The target is a bacterial Pleckstrin homology domain-containing protein from Humibacillus sp. DSM 29435.

Target sequence: MDRVGDVLTDDEDLVAIVATFQRLIAVTSRRLLLLEKSGDYSVIRNNQISSIEVSDGRGQEKFLKIYFGGGLSRTISVPGKRQATAIVSAAAR

Starting minibinder sequence: MERYVTVFIFIRVSSSVEEVEELLSSIRRIFPGDYTVKYIILKYDENGRVEEVEIRFEAPKSDGTSTKELLRRLAEILLRFLDEVES

Backbone model:
């Protein structure tokens, strides 16, 4: 039984998936999912995101700092600009 | 109202071309017949190993497969592939 399936609804649209050695990032029409290789996961509802800050990492890597309610934020890394743009665009819908 | 699901798949790896071909075959089996691949981009390192796989495709909303099931199948394929090539 896959925990990812337990958090989604049937009418939710899958928009973007970014996978690395350490995590899988999925954005749907309703939420952003962060699934770690350990099996741990985090869910951020798209309507709770106030802003996303994009910054450069090493090489082509980008960091996304996702701000959500109450001064809280989460930073994730993605391999490049296209992945960052896809996540930001999907989350802003 | 959208009639298509647009999916970007981005994978950062260190793998052989043969391993990537197996991955692409597995992904294709999830989306039989009714999807449109917009592009597949492979980036190679200096040693000829595949460093990055980028896929964009559009699929119509399926009568028989929910978004939940699609994500489950994709996650299994992608995470398994990453585990296999990490070693």
């Amino acid at each position: 039984m896959d925990r990812v399936g337990d958090v989604l609804t049937d009418d939710e649209d899958l928009v973007a998936i970014v996978a690395t050695f350490q995590r899988l990032i999925a954005v749907t029409s309703r939420r952003l999912l962060l699934l770690e290789k350990s099996g741990d996961y985090s869910v951020i509802r798209n309507n709770q995101i106030s802003s996303i800050e994009v910054s450069d990492g090493r090489g082509q890597e980008k960091f996304l700092k996702i701000y959500f309610g109450g001064g809280l934020s989460r930073t994730i890394s993605v391999p490049g600009k296209r992945q960052a743009t896809a996540i930001v665009s999907a989350a802003a819908r | 109202m959208e009639r298509y699901v647009t999916v970007f798949i981005f994978i950062r790896v260190s793998s052989s071309v043969e391993e990537v071909e197996e991955l692409l075959s597995s992904i294709r089996r999830i989306f039989p017949g009714d999807y449109t691949v917009k592009y597949i981009i492979l980036k190679y390192d200096e040693n000829g190993r595949v460093e990055e796989v980028e896929i964009r495709f559009e699929a119509p909303k399926s009568d028989g497969t929910s978004t939940k099931e699609l994500l489950r199948r994709l996650a299994e394929i992608l995470l398994r592939f990453l585990d296999e090539v990490e070693s």

Every structure and effect described here is a prediction, and none rests on a binding measurement.

## Mutant 1: A75G

Q: Ala75, in the binder's second helix, only grazes the target's Leu24. What does A75G do?

A: Affinity is expected to stay about the same. Glycine keeps the faint contact, so the methyl group probably adds little. The starting sequence remains the working design.

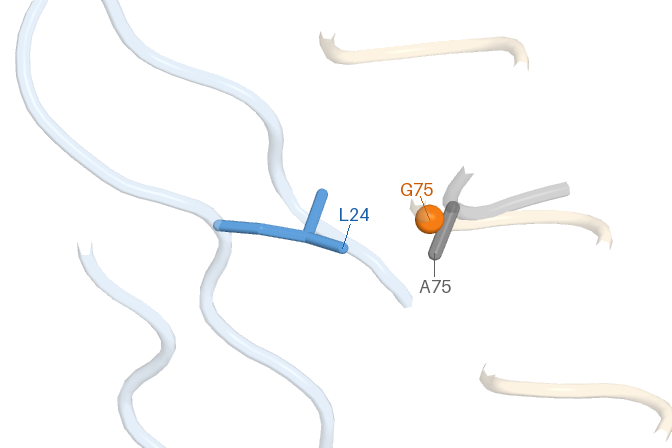
A75G near the target's Leu24, with the old side chain in gray, the new one in orange and target residues in blue. In every panel, a dashed line is a polar contact in that particular model; the discussion ignores those that don't recur across predictions.

## Mutant 2: F10Y

Q: Phe10, in the binder's first strand, forms a backbone hydrogen bond with the target's Ala19 and rests against its Gln83. How does F10Y fare?

A: The change is computed to be neutral and is set aside. Tyrosine keeps the backbone bond, which needs no particular side chain, and leans on the target's Pro79 instead of Gln83.

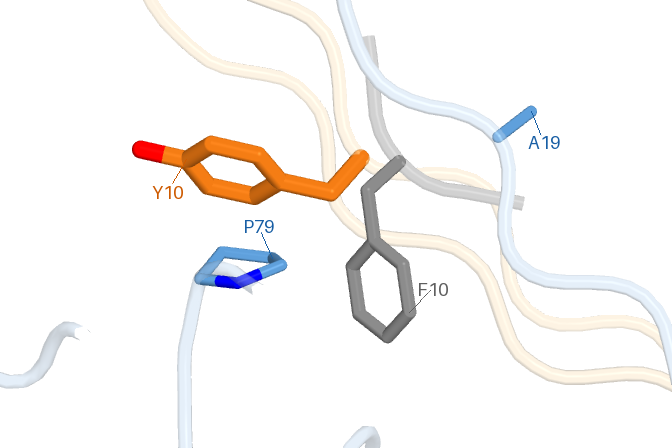
F10Y with the target's Ala19 and Pro79, the old binder overlaid on the new pose.

## Mutant 3: V85L

Q: Val85, near the end of the binder's second helix, has no lasting contact with the target. Does V85L matter?

A: No appreciable effect on affinity is expected. Leucine also fails to engage the target, and valine stays.

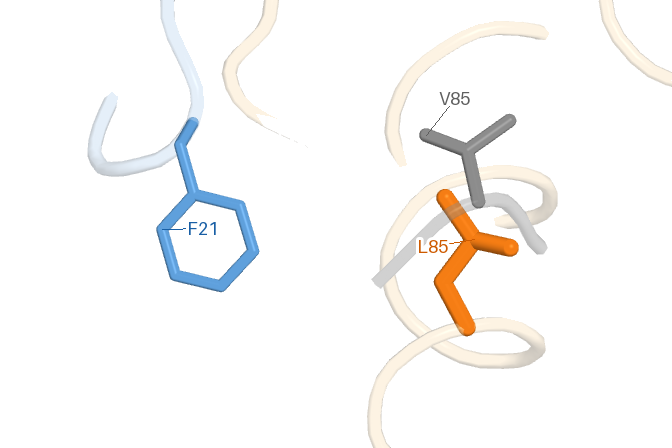
V85L and the target's Phe21.

## Mutant 4: E2S

Q: Glu2, in the binder's opening loop, makes no consistent target contact. What follows from E2S?

A: The computed effect is negligible, so the change is dropped. Serine merely brushes the target's Asp13.

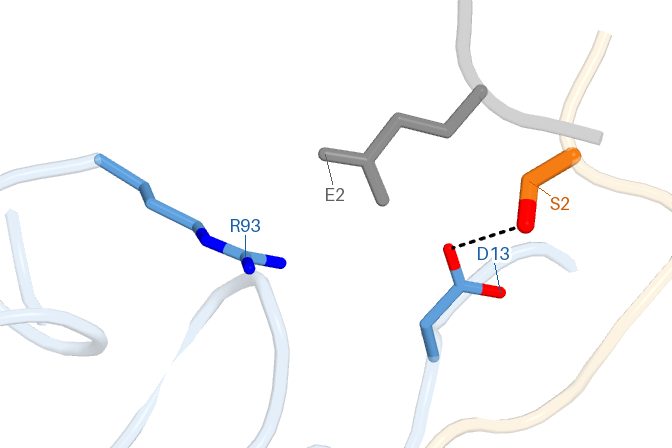
E2S with the target's Asp13 and Arg93.

## Mutant 5: E2K

Q: What if E2K reverses the charge of that same unengaged glutamate?

A: Predicted affinity is essentially unchanged, and glutamate stays. Lysine finds no partner, although the binder's Thr67 gains a hydrogen bond to the backbone of the target's Leu14. Charge at position 2 seems unimportant in this pose.

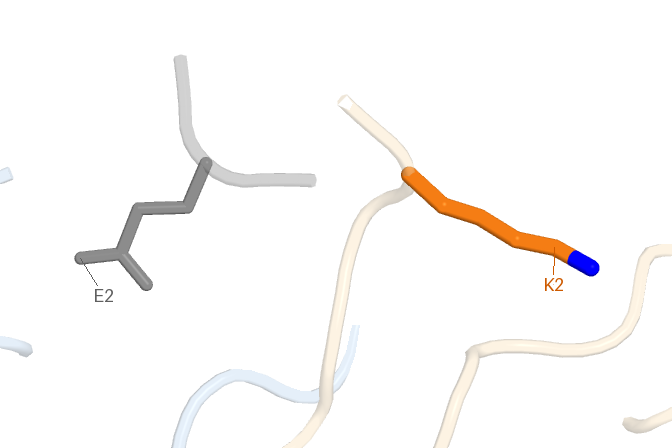
E2K, the old binder overlaid on the new pose, with no target residue near enough to show.

## Mutant 6: E54S

Q: Glu54, in the binder's third strand, forms a salt bridge with the target's Arg82. What is the effect of E54S?

A: It is computed to be neutral and is not kept. Serine loses the bridge, and another between the binder's Glu86 and the target's Lys37 also disappears. Such pairs may be worth little when water competes for the charges.

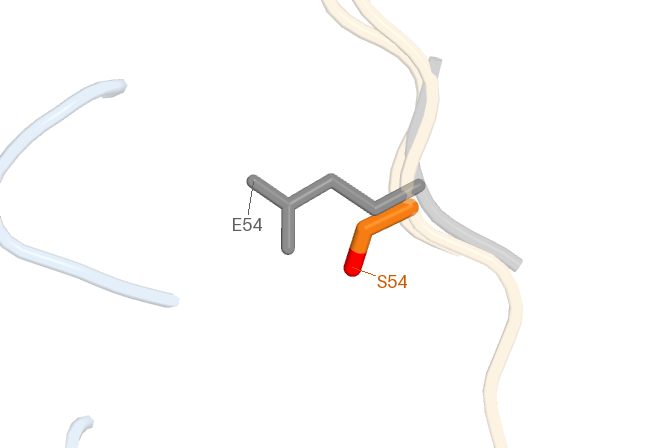
E54S, the old binder overlaid on the new pose, with no target residue within drawing range.

## Mutant 7: L79V

Q: Leu79, in the binder's second helix, has no persistent hold on the target. What does L79V bring?

A: Affinity is expected to be similar, and leucine stays. The mutant cannot be placed reliably on the target, so the result is uncertain and has no structural explanation.

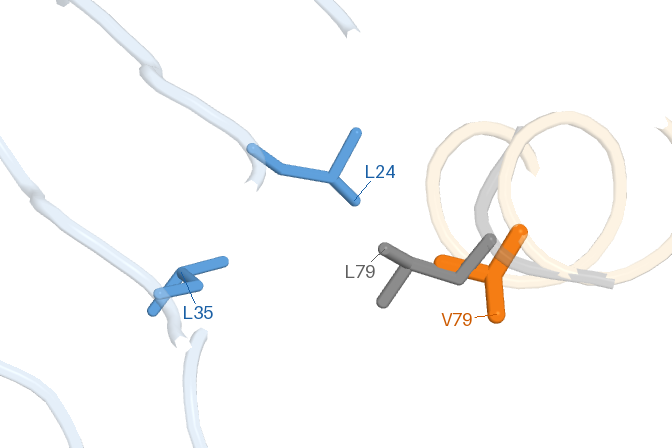
L79V with the target's Leu24 and Leu35.

## Mutant 8: K68G

Q: Lys68, early in the binder's second helix, lies against the target's Gly5 and Leu8 and forms a salt bridge with its Asp10. How does K68G fare?

A: It is expected to enhance affinity greatly and enters the working design. Glycine only skims Gly5 and Leu8, but the binder's first strand gains contacts: Val7 with the target's Leu14, Ile11 with its Ala19, and a backbone bond from Phe8 to its Val15. The binder's Leu71 and Leu82 lose the target's Ile17 and Phe21, respectively. Removing the long lysine may let the binder settle more closely, outweighing the lost bridge.

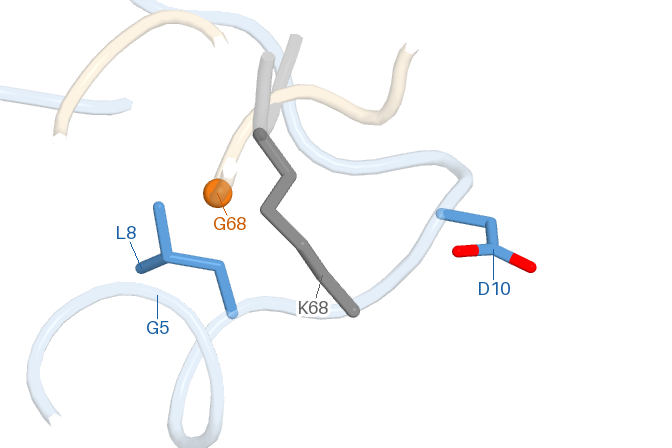
K68G with the target's Gly5, Leu8 and Asp10.

## Mutant 9: I9L

Q: Ile9, in the binder's first strand, lightly touches the target's Ile17. What happens with I9L?

A: The change is computed to be unfavorable, so isoleucine stays. Leucine presses against Ile17, but the binder's Leu78 loses that residue, and its Ile11 loses the target's Ala19. Leucine may crowd its neighbors, and it generally suits strands less well than a beta-branched residue.

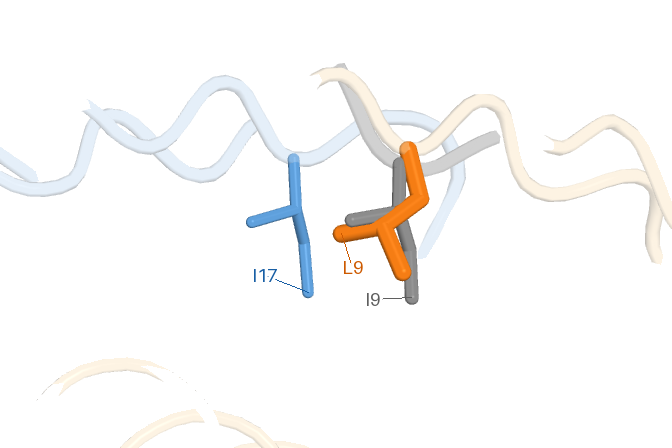
I9L beside the target's Ile17.

## Mutant 10: F10M

Q: The binder's Phe10 now makes backbone bonds with the target's Ile17 and Ala19 and contacts its Val18 and Gln83. What does F10M do?

A: Little difference in affinity is expected, and phenylalanine stays. Methionine keeps the backbone bonds and lies along the target's Arg82 and Gln83. Together with F10Y, this suggests that various large side chains serve here.

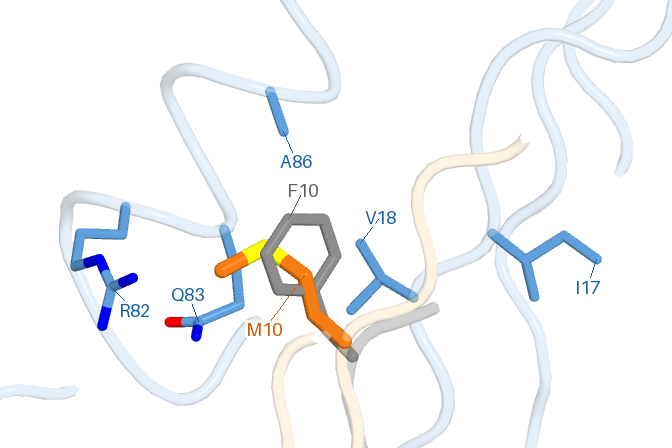
F10M with the target's Ile17, Val18, Arg82, Gln83 and Ala86.

## Mutant 11: T67Q

Q: Thr67, in the binder's second helix, hydrogen-bonds to the backbone of the target's Glu12 and touches the loop from Glu12 to Leu14. What comes of T67Q?

A: This change is computed to be favorable and is carried forward. Glutamine lies against the target's Asp13 and Leu14 and bonds to the Leu14 backbone. The binder repositions and its first strand slides, so that Phe8 takes over from Phe10 in pairing with the target's Ile17 and Ala19. The binder's Val5 meets the target's Leu14 and Ala16, and its Glu2 gains a backbone hydrogen bond with the target's Asp13. The longer polar side chain may support this new alignment.

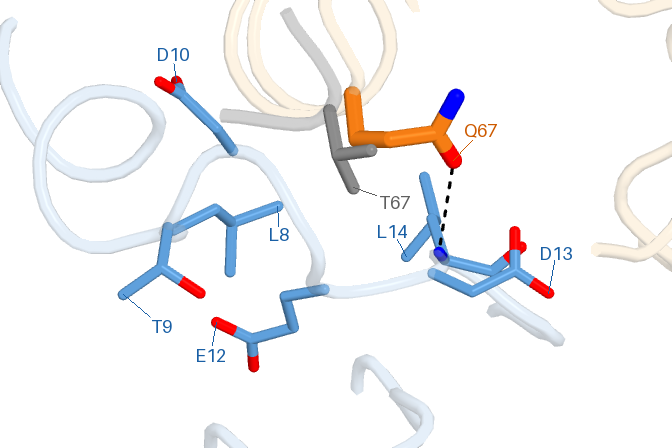
T67Q with the target's Leu8, Asp10, Glu12, Asp13 and Leu14.

## Mutant 12: L79W

Q: The binder's Leu79 now contacts the target's Met1 and Leu24. How does L79W compare?

A: It is expected to enhance affinity and joins the working design. Tryptophan keeps both contacts and also reaches the target's Arg23, Glu36 and Lys37. Its broad ring probably covers nonpolar surface, including the stems of charged side chains, that smaller residues leave open. The salt bridge between the binder's Glu86 and the target's Lys37 is lost.

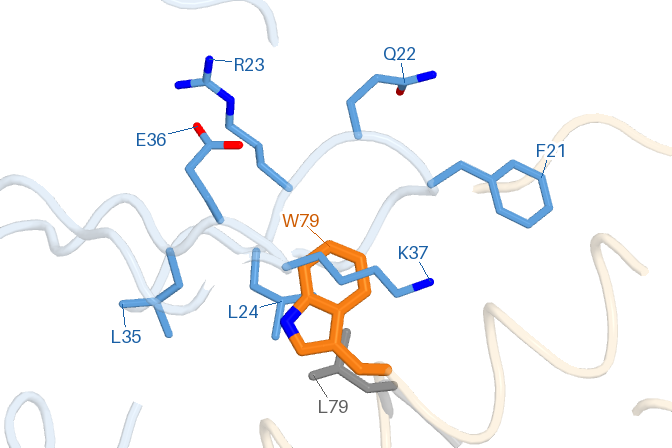
L79W with the target's Phe21, Arg23, Leu24, Glu36 and Lys37.

## Mutant 13: F8E

Q: Phe8, in the binder's first strand, pairs with the backbone of the target's Ile17 and Ala19 and rests on its Val18, Gln83 and Ala86. What does F8E do?

A: It is expected to reduce affinity and is discarded. Glutamate preserves the backbone pairing and hydrogen-bonds to Gln83, but leaves Val18 and Ala86. A polar bond apparently cannot replace the ring's nonpolar contact.

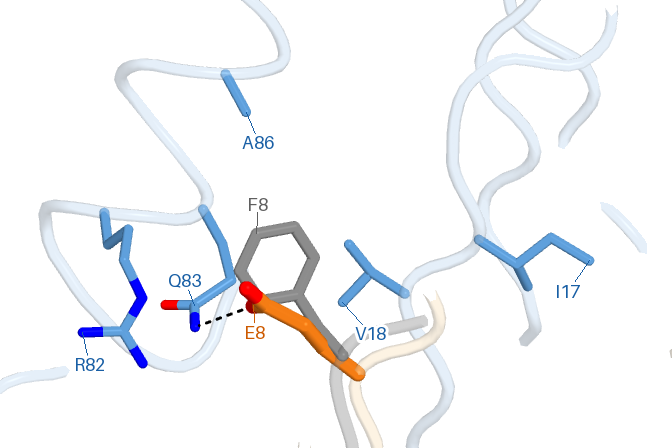
F8E with the target's Ile17, Val18, Arg82, Gln83 and Ala86.

## Mutant 14: V85E

Q: The binder's Val85 now sits against the target's Phe21. What is the effect of V85E?

A: The change is computed to be strongly unfavorable, and valine stays. Glutamate does not hold Phe21, and the binder's distant Met1 and Thr6 lose the target's Asp13 and Ala16, respectively. Leucine was tolerated in the starting design, so the trouble is probably charge beside an aromatic ring.

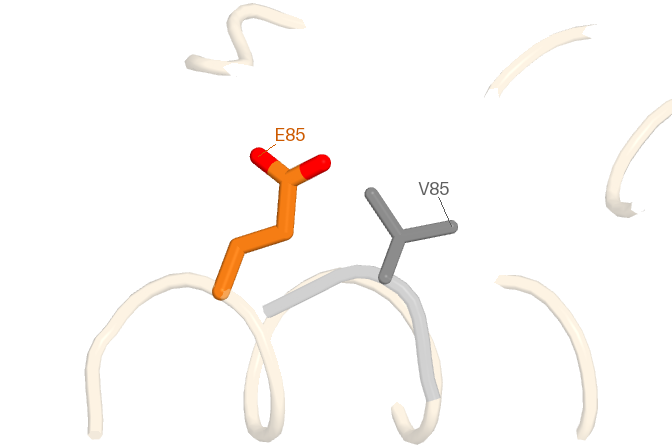
V85E, the old binder overlaid on the new pose, with no target residue close enough to appear.

## Mutant 15: L78F

Q: Leu78, in the binder's second helix, nestles among the target's Ile17, Ala19 and Leu24. How does L78F fare?

A: It is expected to reduce affinity sharply and is not adopted. Phenylalanine touches the target's Ala19 and Thr20 but gives up Ile17 and Leu24. The rigid ring likely fits poorly in a hollow that suits leucine.

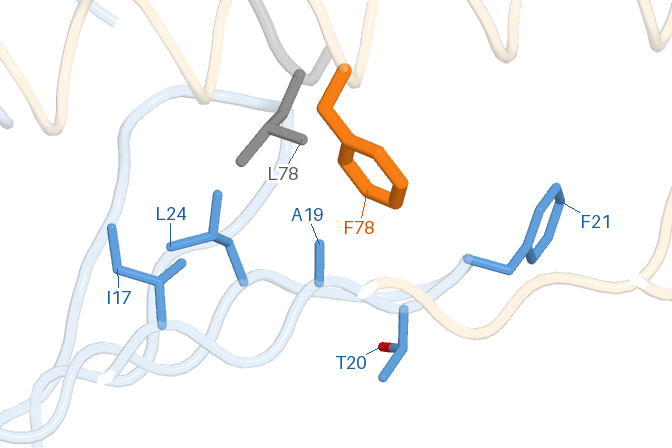
L78F with the target's Ile17, Ala19, Thr20, Phe21 and Leu24.

## Mutant 16: V7W

Q: Val7, in the binder's first strand, makes only glancing contact with the target's Ile17. What follows from V7W?

A: The computed effect is highly unfavorable, so valine stays. Tryptophan contacts the target's Leu14 and Ile17, but the binder moves and its strand slips back to the pairing seen before T67Q. The binder's Met1 and Glu2 lose their links to the target's Asp13, and its Val5 leaves Leu14. The ring seems too bulky for the existing alignment.

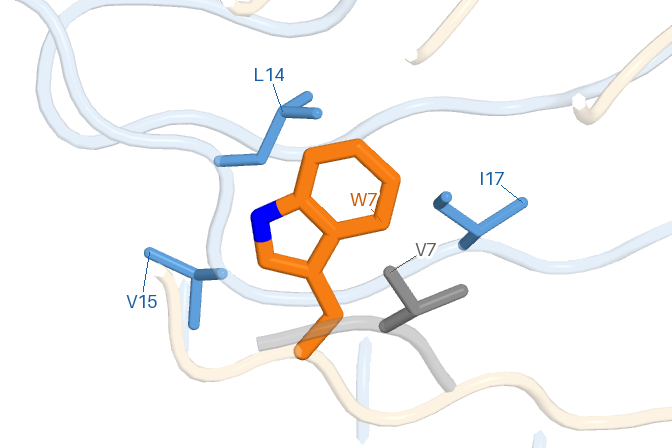
V7W with the target's Leu14, Val15 and Ile17, the old binder overlaid on the new pose.

## Mutant 17: L82F

Q: Leu82, in the binder's second helix, leans on the target's Thr20 and Phe21. What happens with L82F?

A: The change is expected to reduce affinity and is left out. Phenylalanine keeps both contacts and adds the target's Ala19, yet the binder's strand again returns to its earlier pairing, loosening the hold on the target's Asp13 and Leu14. The extra bulk may gain local contact at the expense of the overall fit.

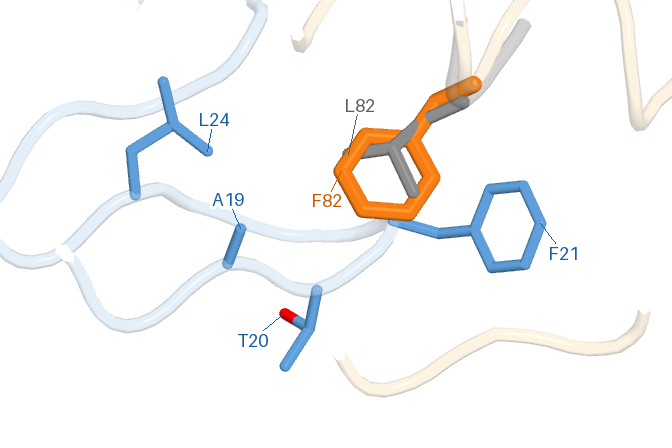
L82F with the target's Ala19, Thr20, Phe21 and Leu24.

## Mutant 18: R12H

Q: Arg12, in the binder's first strand, just brushes the target's Phe21. Does R12H matter?

A: It is computed to be favorable and becomes part of the working design. Histidine's contact with Phe21 is equally faint, so local contacts do not explain the gain. Elsewhere, the binder's Glu2 forms a salt bridge with the target's Arg93, and its Phe10 meets the target's Gln60.

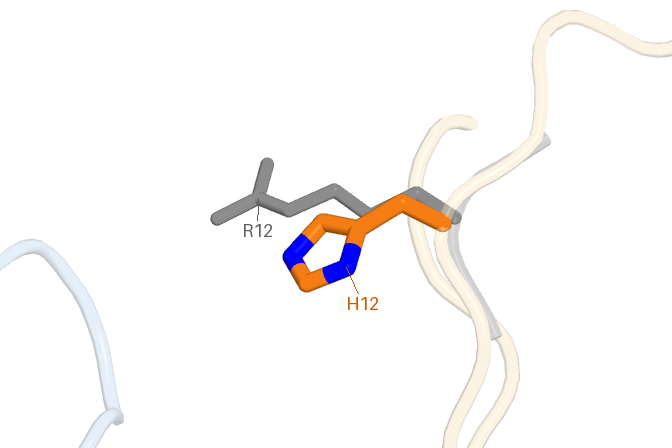
R12H, with no target residue near enough to be drawn.

## Mutant 19: F8E

Q: With His12 in place, the binder's Phe8 pairs with the target's Ile17 and Ala19 and contacts its Val18, Arg82, Gln83 and Ala86. What does F8E do in this setting?

A: It is expected to reduce affinity greatly, and phenylalanine stays. Glutamate loses those side-chain contacts and pairs with the backbone of the target's Val15 and Ile17 as the strand slides. Both F8E mutants suggest that the ring is an anchor.

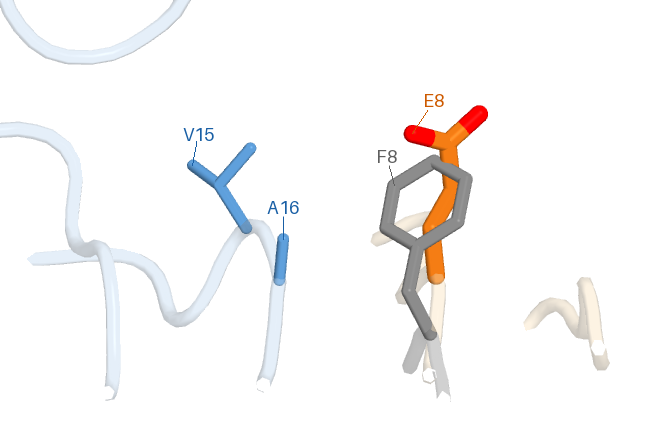
F8E with the target's Val15 and Ala16, the old binder overlaid on the new pose.

## What this target wants

The best design carries R12H+T67Q+K68G+L79W. It is expected to bind far more strongly than the start, and its interface is modelled with confidence.

Final sequence: MERYVTVFIFIHVSSSVEEVEELLSSIRRIFPGDYTVKYIILKYDENGRVEEVEIRFEAPKSDGTSQGELLRRLAEILWRFLDEVES

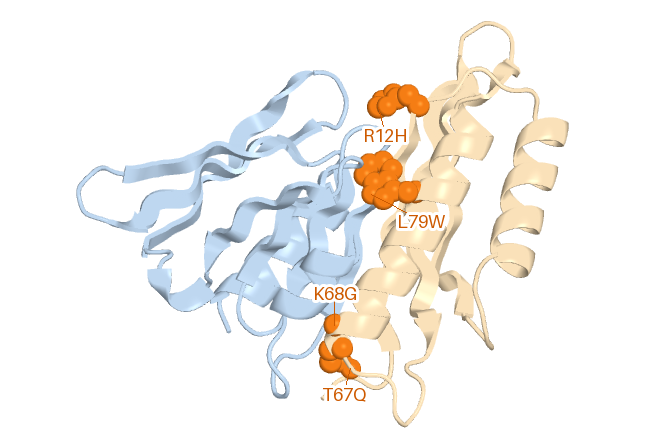
The final complex, with the target in pale blue, the binder in pale orange and the side chains that differ from the start as orange spheres.

The predictions favor a binder strand that pairs with the target's Val15, Ile17 and Ala19 through the backbones of Thr6, Phe8 and Phe10. Binder position 8 prefers a nonpolar ring to glutamate against the target's Val18, Arg82, Gln83 and Ala86. Positions 7 and 9 do best with their beta-branched residues, while position 10 tolerated tyrosine and methionine in earlier poses. Histidine is favored at 12, for unclear reasons.

Along the binder's second helix, the predictions favor glutamine at 67 to reach the backbone of the target's Leu14, and glycine at 68 opposite its Gly5 and Leu8. Leucines at 78 and 82 and valine at 85 suit the nonpolar surface around the target's Ile17, Ala19, Phe21 and Leu24, and tryptophan at 79 extends that coverage toward its Arg23 and Lys37.

They disfavor negative charge at binder positions 8 and 85 and large rings at 7, 78 and 82. The salt bridges from positions 54 and 68 appeared dispensable when tested, so strand alignment and a close nonpolar fit seem to matter more than charge pairing.